# Fitting a nanobody to a charged helical surface

A surface that mixes charged and nonpolar side chains poses a chemical problem: a binder must cover the greasy patches without stripping water from charges it cannot pair. The site considered here, on a bacterial STAS/SEC14 domain-containing protein, combines a helix rich in acidic and aliphatic residues with a nearby proline-containing loop.

Target sequence: MPKVHVTSDIEIDFDEVLHGLARLEPSDLAQLVERVIALQARRRAPSLPKNEADLLQKINQGPPPEVRRRSAELTAKLRDETITPAEHQELMQLIDQLELADAERLQDMIALAQLRQISVDALMQQLGIRPPAYA

Starting nanobody (VHH) sequence: EVQLVESGGGLVQTGDSLRLSCAASGSILSSYPTAWFRQAPGKQRELVARVTRLGIIAYADFAKVRFTISRDTAKQTVYLQMSSLRPEDTAVYYCAVYRGYDFYWGQGTQVTVSS

Here is the predicted structure of the unmutated complex.
Amino acid sequence: MPKVHVTSDIEIDFDEVLHGLARLEPSDLAQLVERVIALQARRRAPSLPKNEADLLQKINQGPPPEVRRRSAELTAKLRDETITPAEHQELMQLIDQLELADAERLQDMIALAQLRQISVDALMQQLGIRPPAYA
Amino acid sequence: EVQLVESGGGLVQTGDSLRLSCAASGSILSSYPTAWFRQAPGKQRELVARVTRLGIIAYADFAKVRFTISRDTAKQTVYLQMSSLRPEDTAVYYCAVYRGYDFYWGQGTQVTVSS
Repeated sequence: MPKVHVTSDIEIDFDEVLHGLARLEPSDLAQLVERVIALQARRRAPSLPKNEADLLQKINQGPPPEVRRRSAELTAKLRDETITPAEHQELMQLIDQLELADAERLQDMIALAQLRQISVDALMQQLGIRPPAYA
Repeated sequence: EVQLVESGGGLVQTGDSLRLSCAASGSILSSYPTAWFRQAPGKQRELVARVTRLGIIAYADFAKVRFTISRDTAKQTVYLQMSSLRPEDTAVYYCAVYRGYDFYWGQGTQVTVSS
């Protein structure tokens, strides 16, 4: 690891720091970058907290897989005009379940956005989330 | 455009009841499920209650005994009836409409519960 000599009361602008760093050997520069990343992470959180990991998992997983699968099946039948009246009623109940779950995901997204100190819109971009396609 | 306007907040005493209203533009409540959220000072915004387009209701644990969500789709208004209010219920209350990850908030109405 290269050593940087710094004395007290020294002001160094960012461009001068960059010029100095450009003279480092590639392995030393890589090591410095790793340390800067670690410093940045320590100022936030050194690792993803369990509650943050739980929130992310809940946001990505969504409603139970059986609900998603059956809803998709019945939506396809509705689109193909082969759905029965009983199946249509079942689809409406599944849509209710999906809508209840959507509110919980919104709460989880708000909580995660707060932990990351960003807007919900920015969080959606970070996660690659898009609105569901349904009528 | 989606417009939601909350009203009915105010300063009340512990044990009081208060009814919040959220007026929605157009036919939004016919097209979207709705919810109430609240945000106390220094805390994150949290879900209070929600209702699906077909009328299925769910509450957060803290709200399920003391709060009642309802809506009138003919008036395009959603309500939150709050009873047995406590100082910890002090917050800005927001109404929201949402579907998937798409959502819209009102401006909120302040509820302050004094001891």

All structures and binding effects are computed, not measured. Residues are numbered sequentially along each chain, without an antibody numbering scheme. Each mutant is compared with the baseline, the best design up to that point.

## 1. Position 54

The first mutant changes leucine 54 to glutamine in the binder's CDR2, and its predicted binding is improved. Leucine rests against target Met92 and Asp96. Glutamine keeps both contacts and adds hydrogen bonds to Asp96 and the Met92 backbone, which plausibly outweigh a lost contact between binder Asp102 and target Pro131. Gln54 enters the baseline.

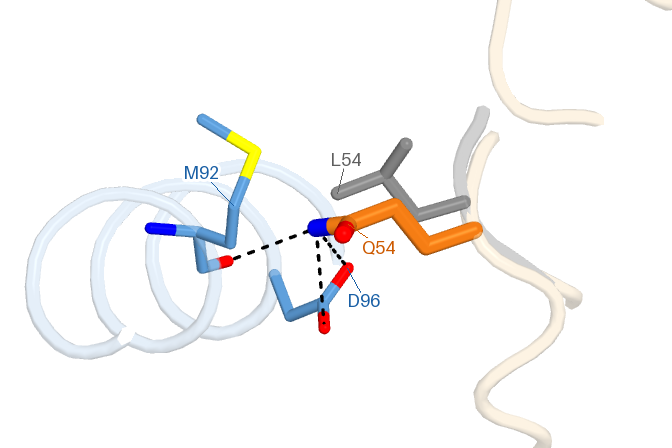
Leucine 54 to glutamine, with the old side chain in gray, the new one in orange, and target Met92 and Asp96 in blue. In every panel, a dashed line is a polar contact in that particular model; the discussion ignores those that don't recur across predictions.

## 2. Positions 50, 98 and 101

On changing arginine 50 to tyrosine, tyrosine 98 to methionine and tyrosine 101 to histidine, the modelled interaction is severely undermined. In the baseline, Arg50 forms a salt bridge with target Glu104, Tyr98 covers target Asp102 and Ala103, and Tyr101 meets target Arg105, Met109, Met124 and Ile129. The mutant cannot be placed reliably, so the cause remains unresolved. The baseline stands.

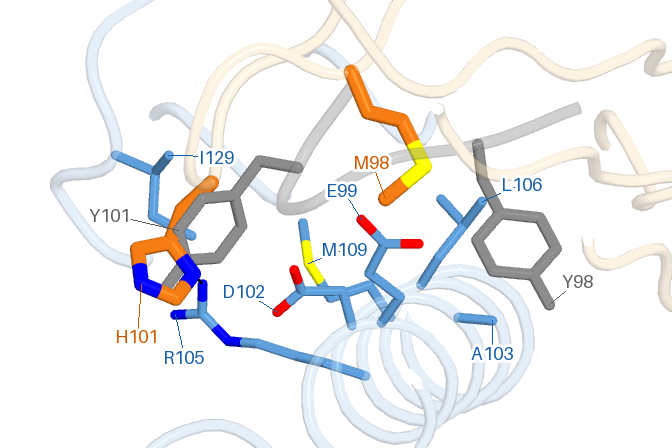
Tyrosine 101 to histidine and tyrosine 98 to methionine, near target Asp102, Ala103, Arg105 and Met109.

## 3. Positions 33, 98 and 101

This mutant combines proline 33 to glutamate, tyrosine 98 to alanine and tyrosine 101 to valine. Its predicted affinity decreases sharply, and it is set aside. No dependable binding geometry emerges. Pro33 ordinarily touches target Glu99, which a glutamate might repel, while alanine removes a ring that lies on the helix. Neither effect is isolated here.

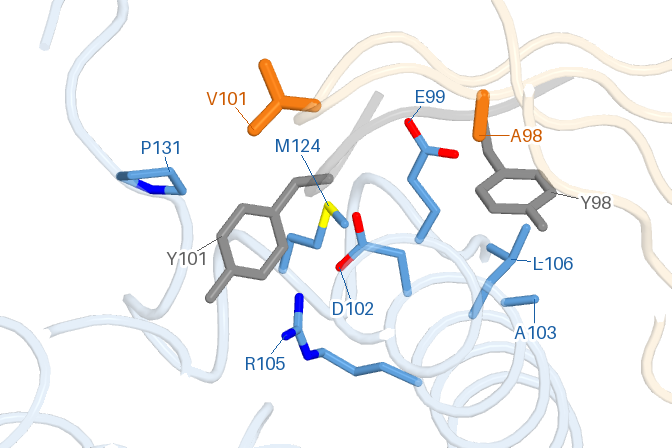
Tyrosine 101 to valine and tyrosine 98 to alanine, overlaid on the baseline pose near target Asp102, Ala103, Arg105 and Met124.

## 4. Position 33

Changing only proline 33 to glycine leaves predicted binding greatly impaired. Proline contacts target Glu99, whereas the mutant's position on the target is uncertain. Glycine removes the ring and frees the backbone, so the proline may contribute both packing and shape to CDR1. Pro33 stays.

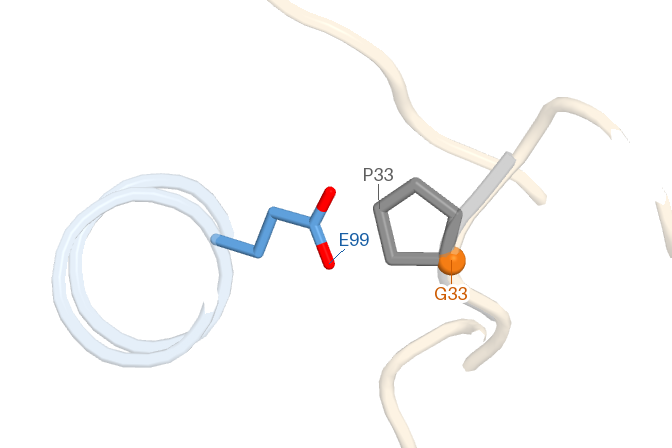
Proline 33 to glycine, overlaid on the baseline pose beside target Glu99.

## 5. Positions 56, 58 and 101

With isoleucine 56 to proline, alanine 58 to tyrosine and tyrosine 101 to phenylalanine, the computed interaction is strongly undermined. In the baseline, Ile56 touches target Asp96, Ala58 grazes target Leu100, and Tyr101 lies against the patch around target Met109. Proline could distort CDR2 and tyrosine could crowd it, but without a trustworthy complex these remain conjectures. None of the replacements is kept.

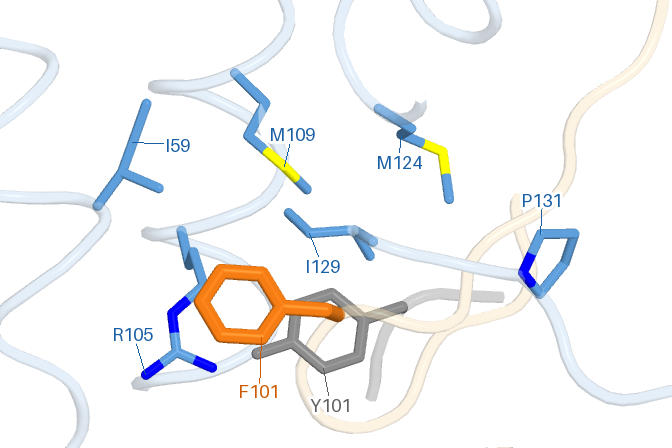
Tyrosine 101 to phenylalanine, among target Arg105, Met109, Met124 and Ile129.

## 6. Positions 54, 101 and 102

The replacements are glutamine 54 to tyrosine, tyrosine 101 to valine and aspartate 102 to phenylalanine. Predicted affinity for the target increases.

Tyr54 gives up glutamine's hydrogen bonds but spans target Met92, Ile95 and Asp96, and binder Arg53 now reaches Ile95 too. In CDR3, the smaller Val101 retains contact with target Arg105, Met109 and Ile129. Binder Asp102 has no consistent partner, whereas Phe102 lies against target Met124, Pro131 and Pro132.

Aromatic rings pack well against methionine and proline, so broader nonpolar burial is a likely explanation, although no single replacement can be credited. All three enter the baseline.

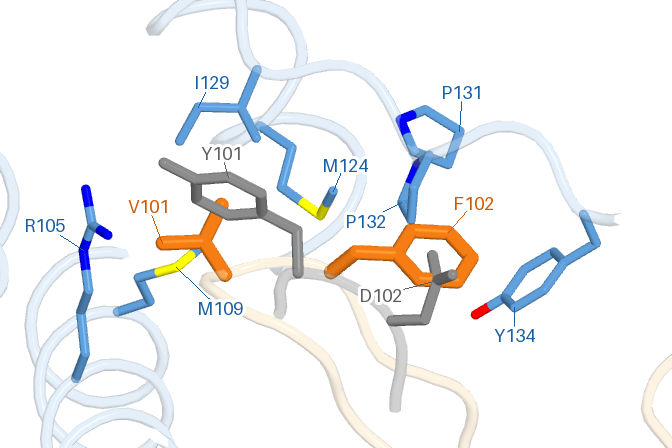
Tyrosine 101 to valine and aspartate 102 to phenylalanine, with target Arg105, Met109, Met124, Pro131 and Pro132.

## 7. Position 50

The arginine 50 to asparagine mutant is improved in predicted binding. Arginine forms a salt bridge with target Glu104 and a hydrogen bond to the target's Leu100 backbone, while asparagine only brushes target Glu99, Leu100 and Ala103.

CDR3 also adjusts. Binder Tyr98, Val101 and Phe103 gain contacts with target Glu99, Met124 and Ala103, respectively, while contacts with target Ile129 and Val120 and a hydrogen bond to target Asp102 disappear. A shorter side chain may let the helix settle more comfortably, and a salt bridge does not always repay the cost of desolvating its charges. Asn50 joins the baseline.

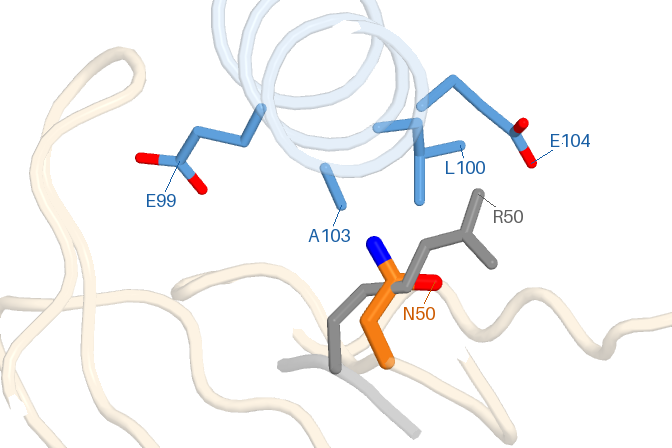
Arginine 50 to asparagine, facing target Glu99, Leu100, Ala103 and Glu104.

## 8. Positions 54, 56 and 103

Changing tyrosine 54 to arginine, isoleucine 56 to leucine and phenylalanine 103 to glutamate undermines the modelled interaction. Arg54 gains a salt bridge with target Asp96, and Leu56 reaches target Leu100. However, binder positions 53 and 54 both lose target Ile95, and Glu103 leaves target Ala103 while placing a charge beside target Leu106. Poorer nonpolar packing may outweigh the new ion pair. The baseline is unchanged.

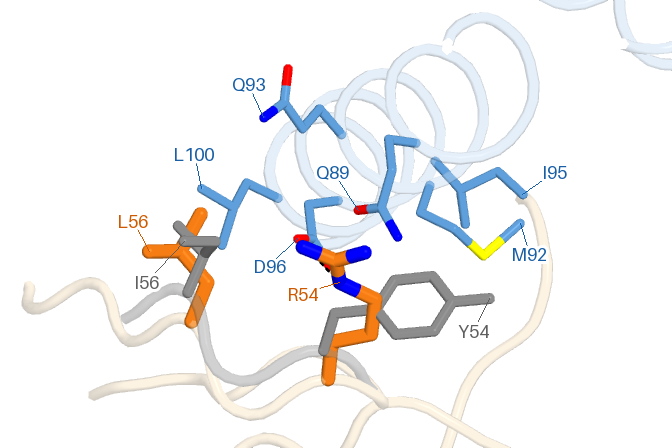
Tyrosine 54 to arginine and isoleucine 56 to leucine, along target Met92, Ile95, Asp96 and Leu100.

## 9. Position 101

For the valine 101 to tyrosine mutant, predicted affinity decreases. Valine touches target Arg105, Met109 and Met124. Tyrosine keeps Arg105 and reaches target Ile129 but loses both methionines, suggesting that a compact side chain fits this patch better in the present design. Val101 is retained.

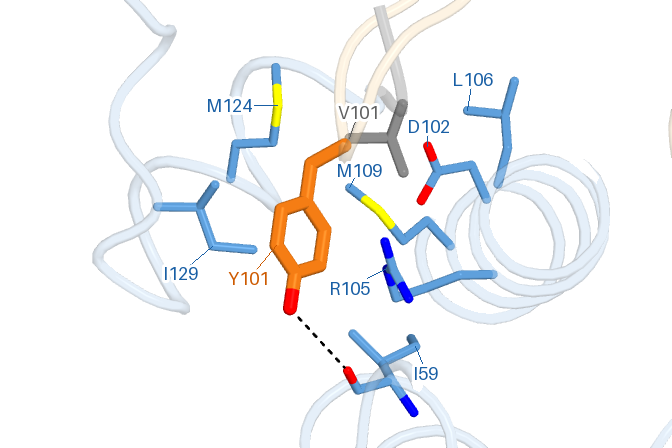
Valine 101 to tyrosine, with target Arg105, Met109, Met124 and Ile129.

## 10. Position 53

The arginine 53 to asparagine mutant is severely impaired in computed binding. Arginine lies against target Ile95 and holds target Glu99 through both a salt bridge and a backbone hydrogen bond. Asparagine makes no lasting contact, presumably because it lacks the reach and the charge. The same replacement thus has opposite effects at binder positions 50 and 53, and Arg53 stays.

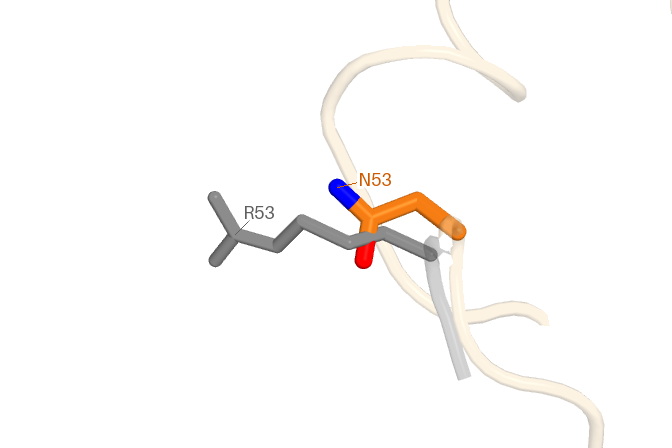
Arginine 53 to asparagine, with the old binder overlaid on the new pose and no target residue near enough to draw.

## 11. Positions 54, 101 and 102

With tyrosine 54 to leucine, valine 101 to tyrosine and phenylalanine 102 to aspartate, the predicted interaction is greatly undermined. Leu54 misses target Ile95, and Tyr101 hydrogen-bonds to target Arg105 but loses Met109. The new aspartate gives up phenylalanine's hold on target Met124, Arg130, Pro131 and Pro132. The setback exceeds that of Tyr101 alone, suggesting that at least one of the two removed rings matters. The baseline keeps its residues.

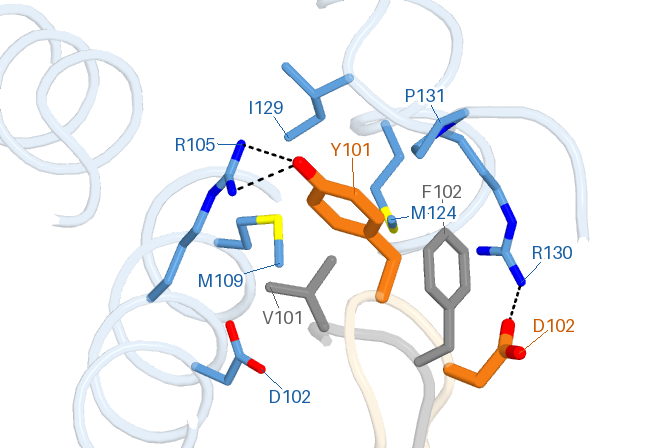
Valine 101 to tyrosine and phenylalanine 102 to aspartate, near target Arg105, Met124, Arg130 and Pro131.

## 12. Position 50

On changing asparagine 50 to methionine, expected affinity decreases. Methionine packs against target Leu100, which asparagine only skims, but binder Leu47 and Phe103 both lose target Ala103. The longer side chain may gain its own contact at its neighbors' expense. Asn50 remains.

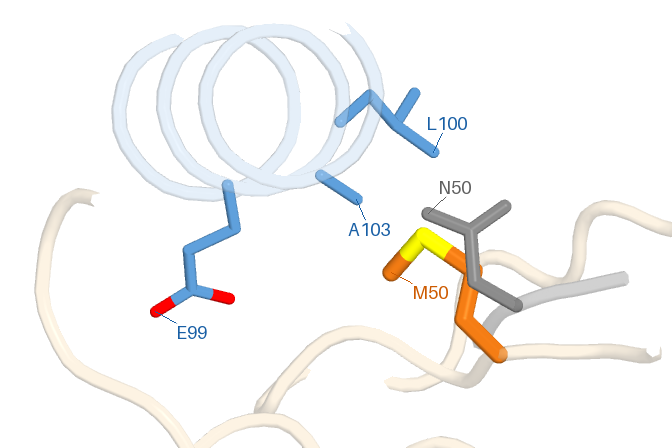
Asparagine 50 to methionine, beside target Glu99, Leu100 and Ala103.

## 13. Positions 33, 54 and 101

This mutant carries proline 33 to glycine, tyrosine 54 to leucine and valine 101 to tyrosine. Its modelled binding is greatly impaired. Gly33 scarcely reaches target Glu99, Leu54 loses target Asp96, and Tyr101 leaves both target methionines while hydrogen-bonding to the target's Ile59 backbone. Hydrogen bonds from binder Leu47 and Tyr98 also vanish. Gly33 and Tyr101 are each unfavorable alone, so both may contribute. The mutant is discarded.

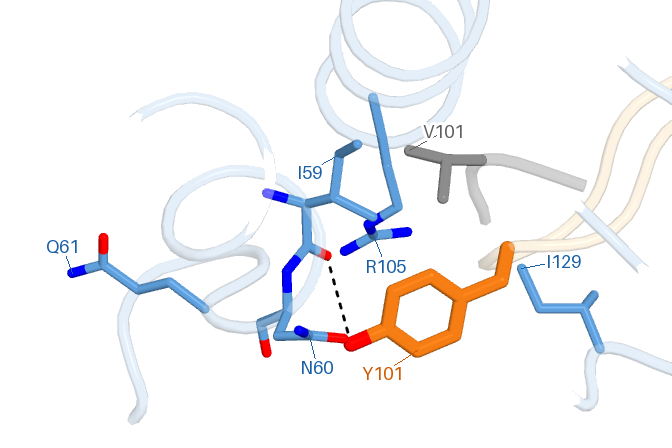
Valine 101 to tyrosine, with the old binder overlaid on the new pose near target Ile59, Arg105 and Ile129.

## 14. Position 33

Owing to the change of proline 33 to tyrosine, the computed interaction is badly undermined. Tyrosine keeps target Glu99 and adds Ala103, but the binder shifts. Its Leu47 loses target Ala103 and a backbone hydrogen bond to Gln107, and its Tyr98 loses a hydrogen bond to the Glu99 backbone. Together with the glycine result, this suggests a position suited to proline's size and rigidity. Pro33 is kept.

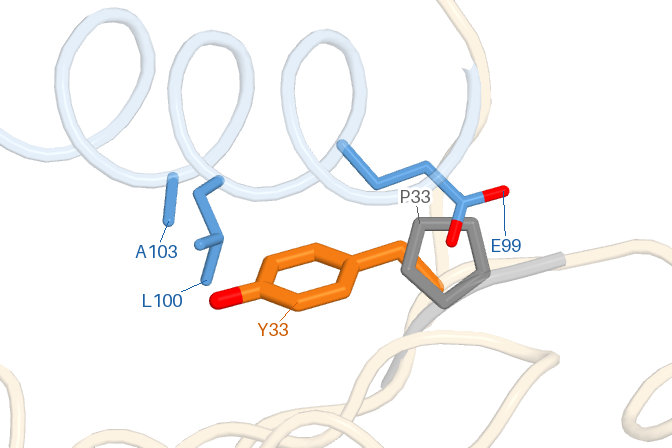
Proline 33 to tyrosine, with the old binder overlaid on the new pose beside target Glu99, Leu100 and Ala103.

## 15. Position 50

The asparagine 50 to phenylalanine mutant's predicted affinity decreases steeply. The ring turns asparagine's glancing contacts with target Glu99, Leu100 and Ala103 into full packing. Meanwhile, in the binder's framework, Gln44 loses target Ala111, and Leu47 loses target Ala103 and its hydrogen bond to Gln107. As with methionine, bulk here appears to disturb the surrounding fit. The baseline retains Asn50.

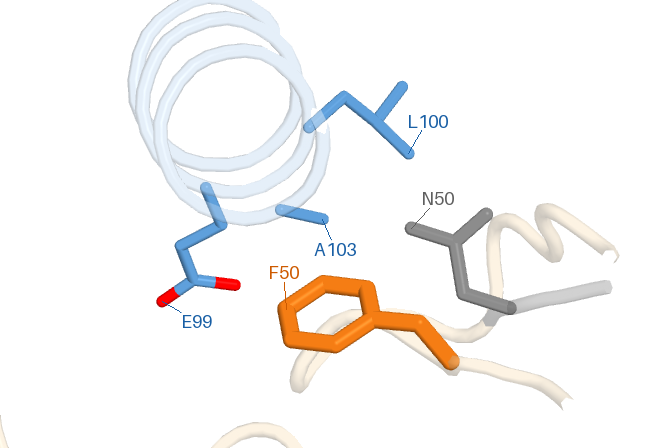
Asparagine 50 to phenylalanine, against target Glu99, Leu100 and Ala103.

## 16. Position 52

The threonine 52 to histidine mutant is strongly impaired in predicted binding. Threonine hydrogen-bonds to target Asp96 and nestles against target Glu99 and Leu100. An imidazole ring may be too large for this space, although the mutant yields no reliable arrangement in which to check. Thr52 stays.

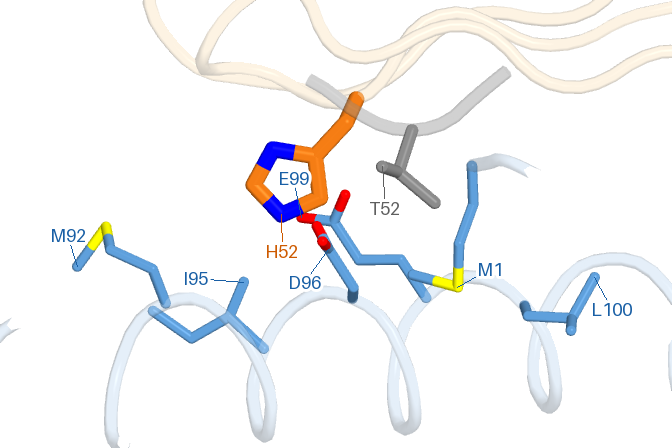
Threonine 52 to histidine, near target Ile95, Asp96, Glu99 and Leu100.

## 17. Positions 53, 56 and 100

Together, arginine 53 to leucine, isoleucine 56 to methionine and glycine 100 to phenylalanine severely undermine the modelled interaction. Leu53 preserves the backbone hydrogen bond to target Glu99 but loses the salt bridge and the contact with target Ile95. Met56 adds target Leu100, and Phe100 makes a backbone hydrogen bond to target Asp102, while binder Val101 loses target Met124. Mutant 10 suggests that losing arginine could explain much of the decline. Nothing is carried forward.

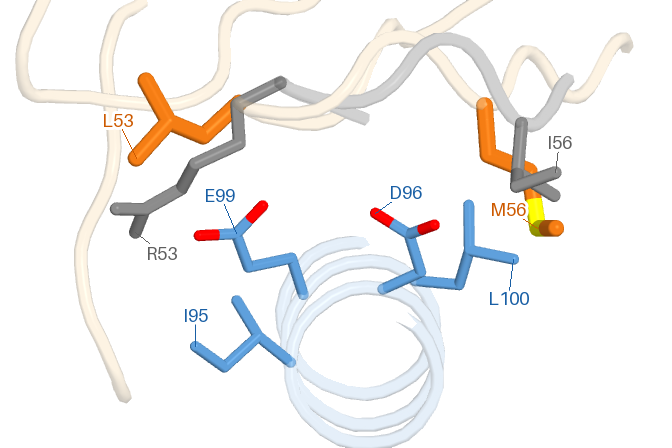
Arginine 53 to leucine and isoleucine 56 to methionine, with target Ile95, Asp96, Glu99 and Leu100.

## 18. Position 102

With phenylalanine 102 to methionine, predicted affinity decreases. Methionine keeps target Pro131 and Pro132 and reaches Tyr134, but gives up target Met124 and Arg130. A flat, rigid ring may bridge the target's helix and loop better than a flexible chain does. Phe102 is retained.

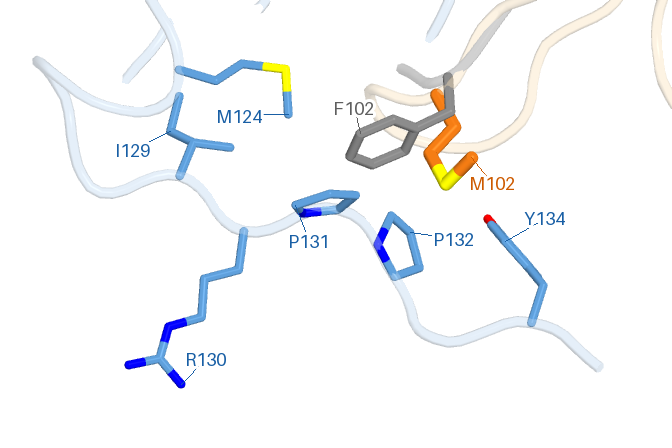
Phenylalanine 102 to methionine, among target Met124, Arg130, Pro131, Pro132 and Tyr134.

## The resulting design

The best design is mutant 7, which has a confidently modelled interface and is predicted to bind far better than the starting nanobody. Its net replacements are arginine 50 to asparagine, leucine 54 to tyrosine, tyrosine 101 to valine and aspartate 102 to phenylalanine.

Final sequence: EVQLVESGGGLVQTGDSLRLSCAASGSILSSYPTAWFRQAPGKQRELVANVTRYGIIAYADFAKVRFTISRDTAKQTVYLQMSSLRPEDTAVYYCAVYRGVFFYWGQGTQVTVSS

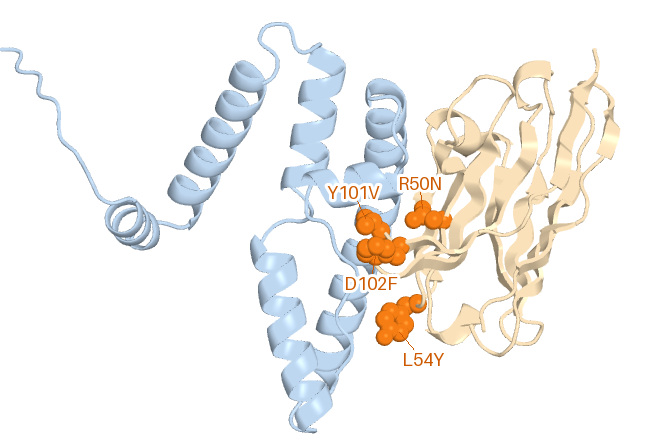
The final complex, with the target in pale blue, the binder in pale orange, and side chains that differ from the start as orange spheres.

## What this target wants from a binder

Along the acidic helix, the predictions favor a small hydrogen-bond donor, Thr52, at target Asp96 and a long cation, Arg53, at target Glu99. Compact Pro33 sits nearby, and Tyr54 covers target Met92 and Ile95, although its benefit is never isolated. On the target's methionine patch and adjoining loop, they favor small, nonpolar Val101 followed by aromatic Phe102. Binder Leu47, Tyr98, Phe103 and Trp105 extend the interface along the helix, but none is tested alone.

The predictions disfavor long or bulky side chains at binder position 50, glycine or tyrosine at 33, histidine at 52, and loss of the arginine at 53 or the ring at 102. They reward a side chain that preserves its neighbors' fit, even when, like Asn50, it makes little contact itself.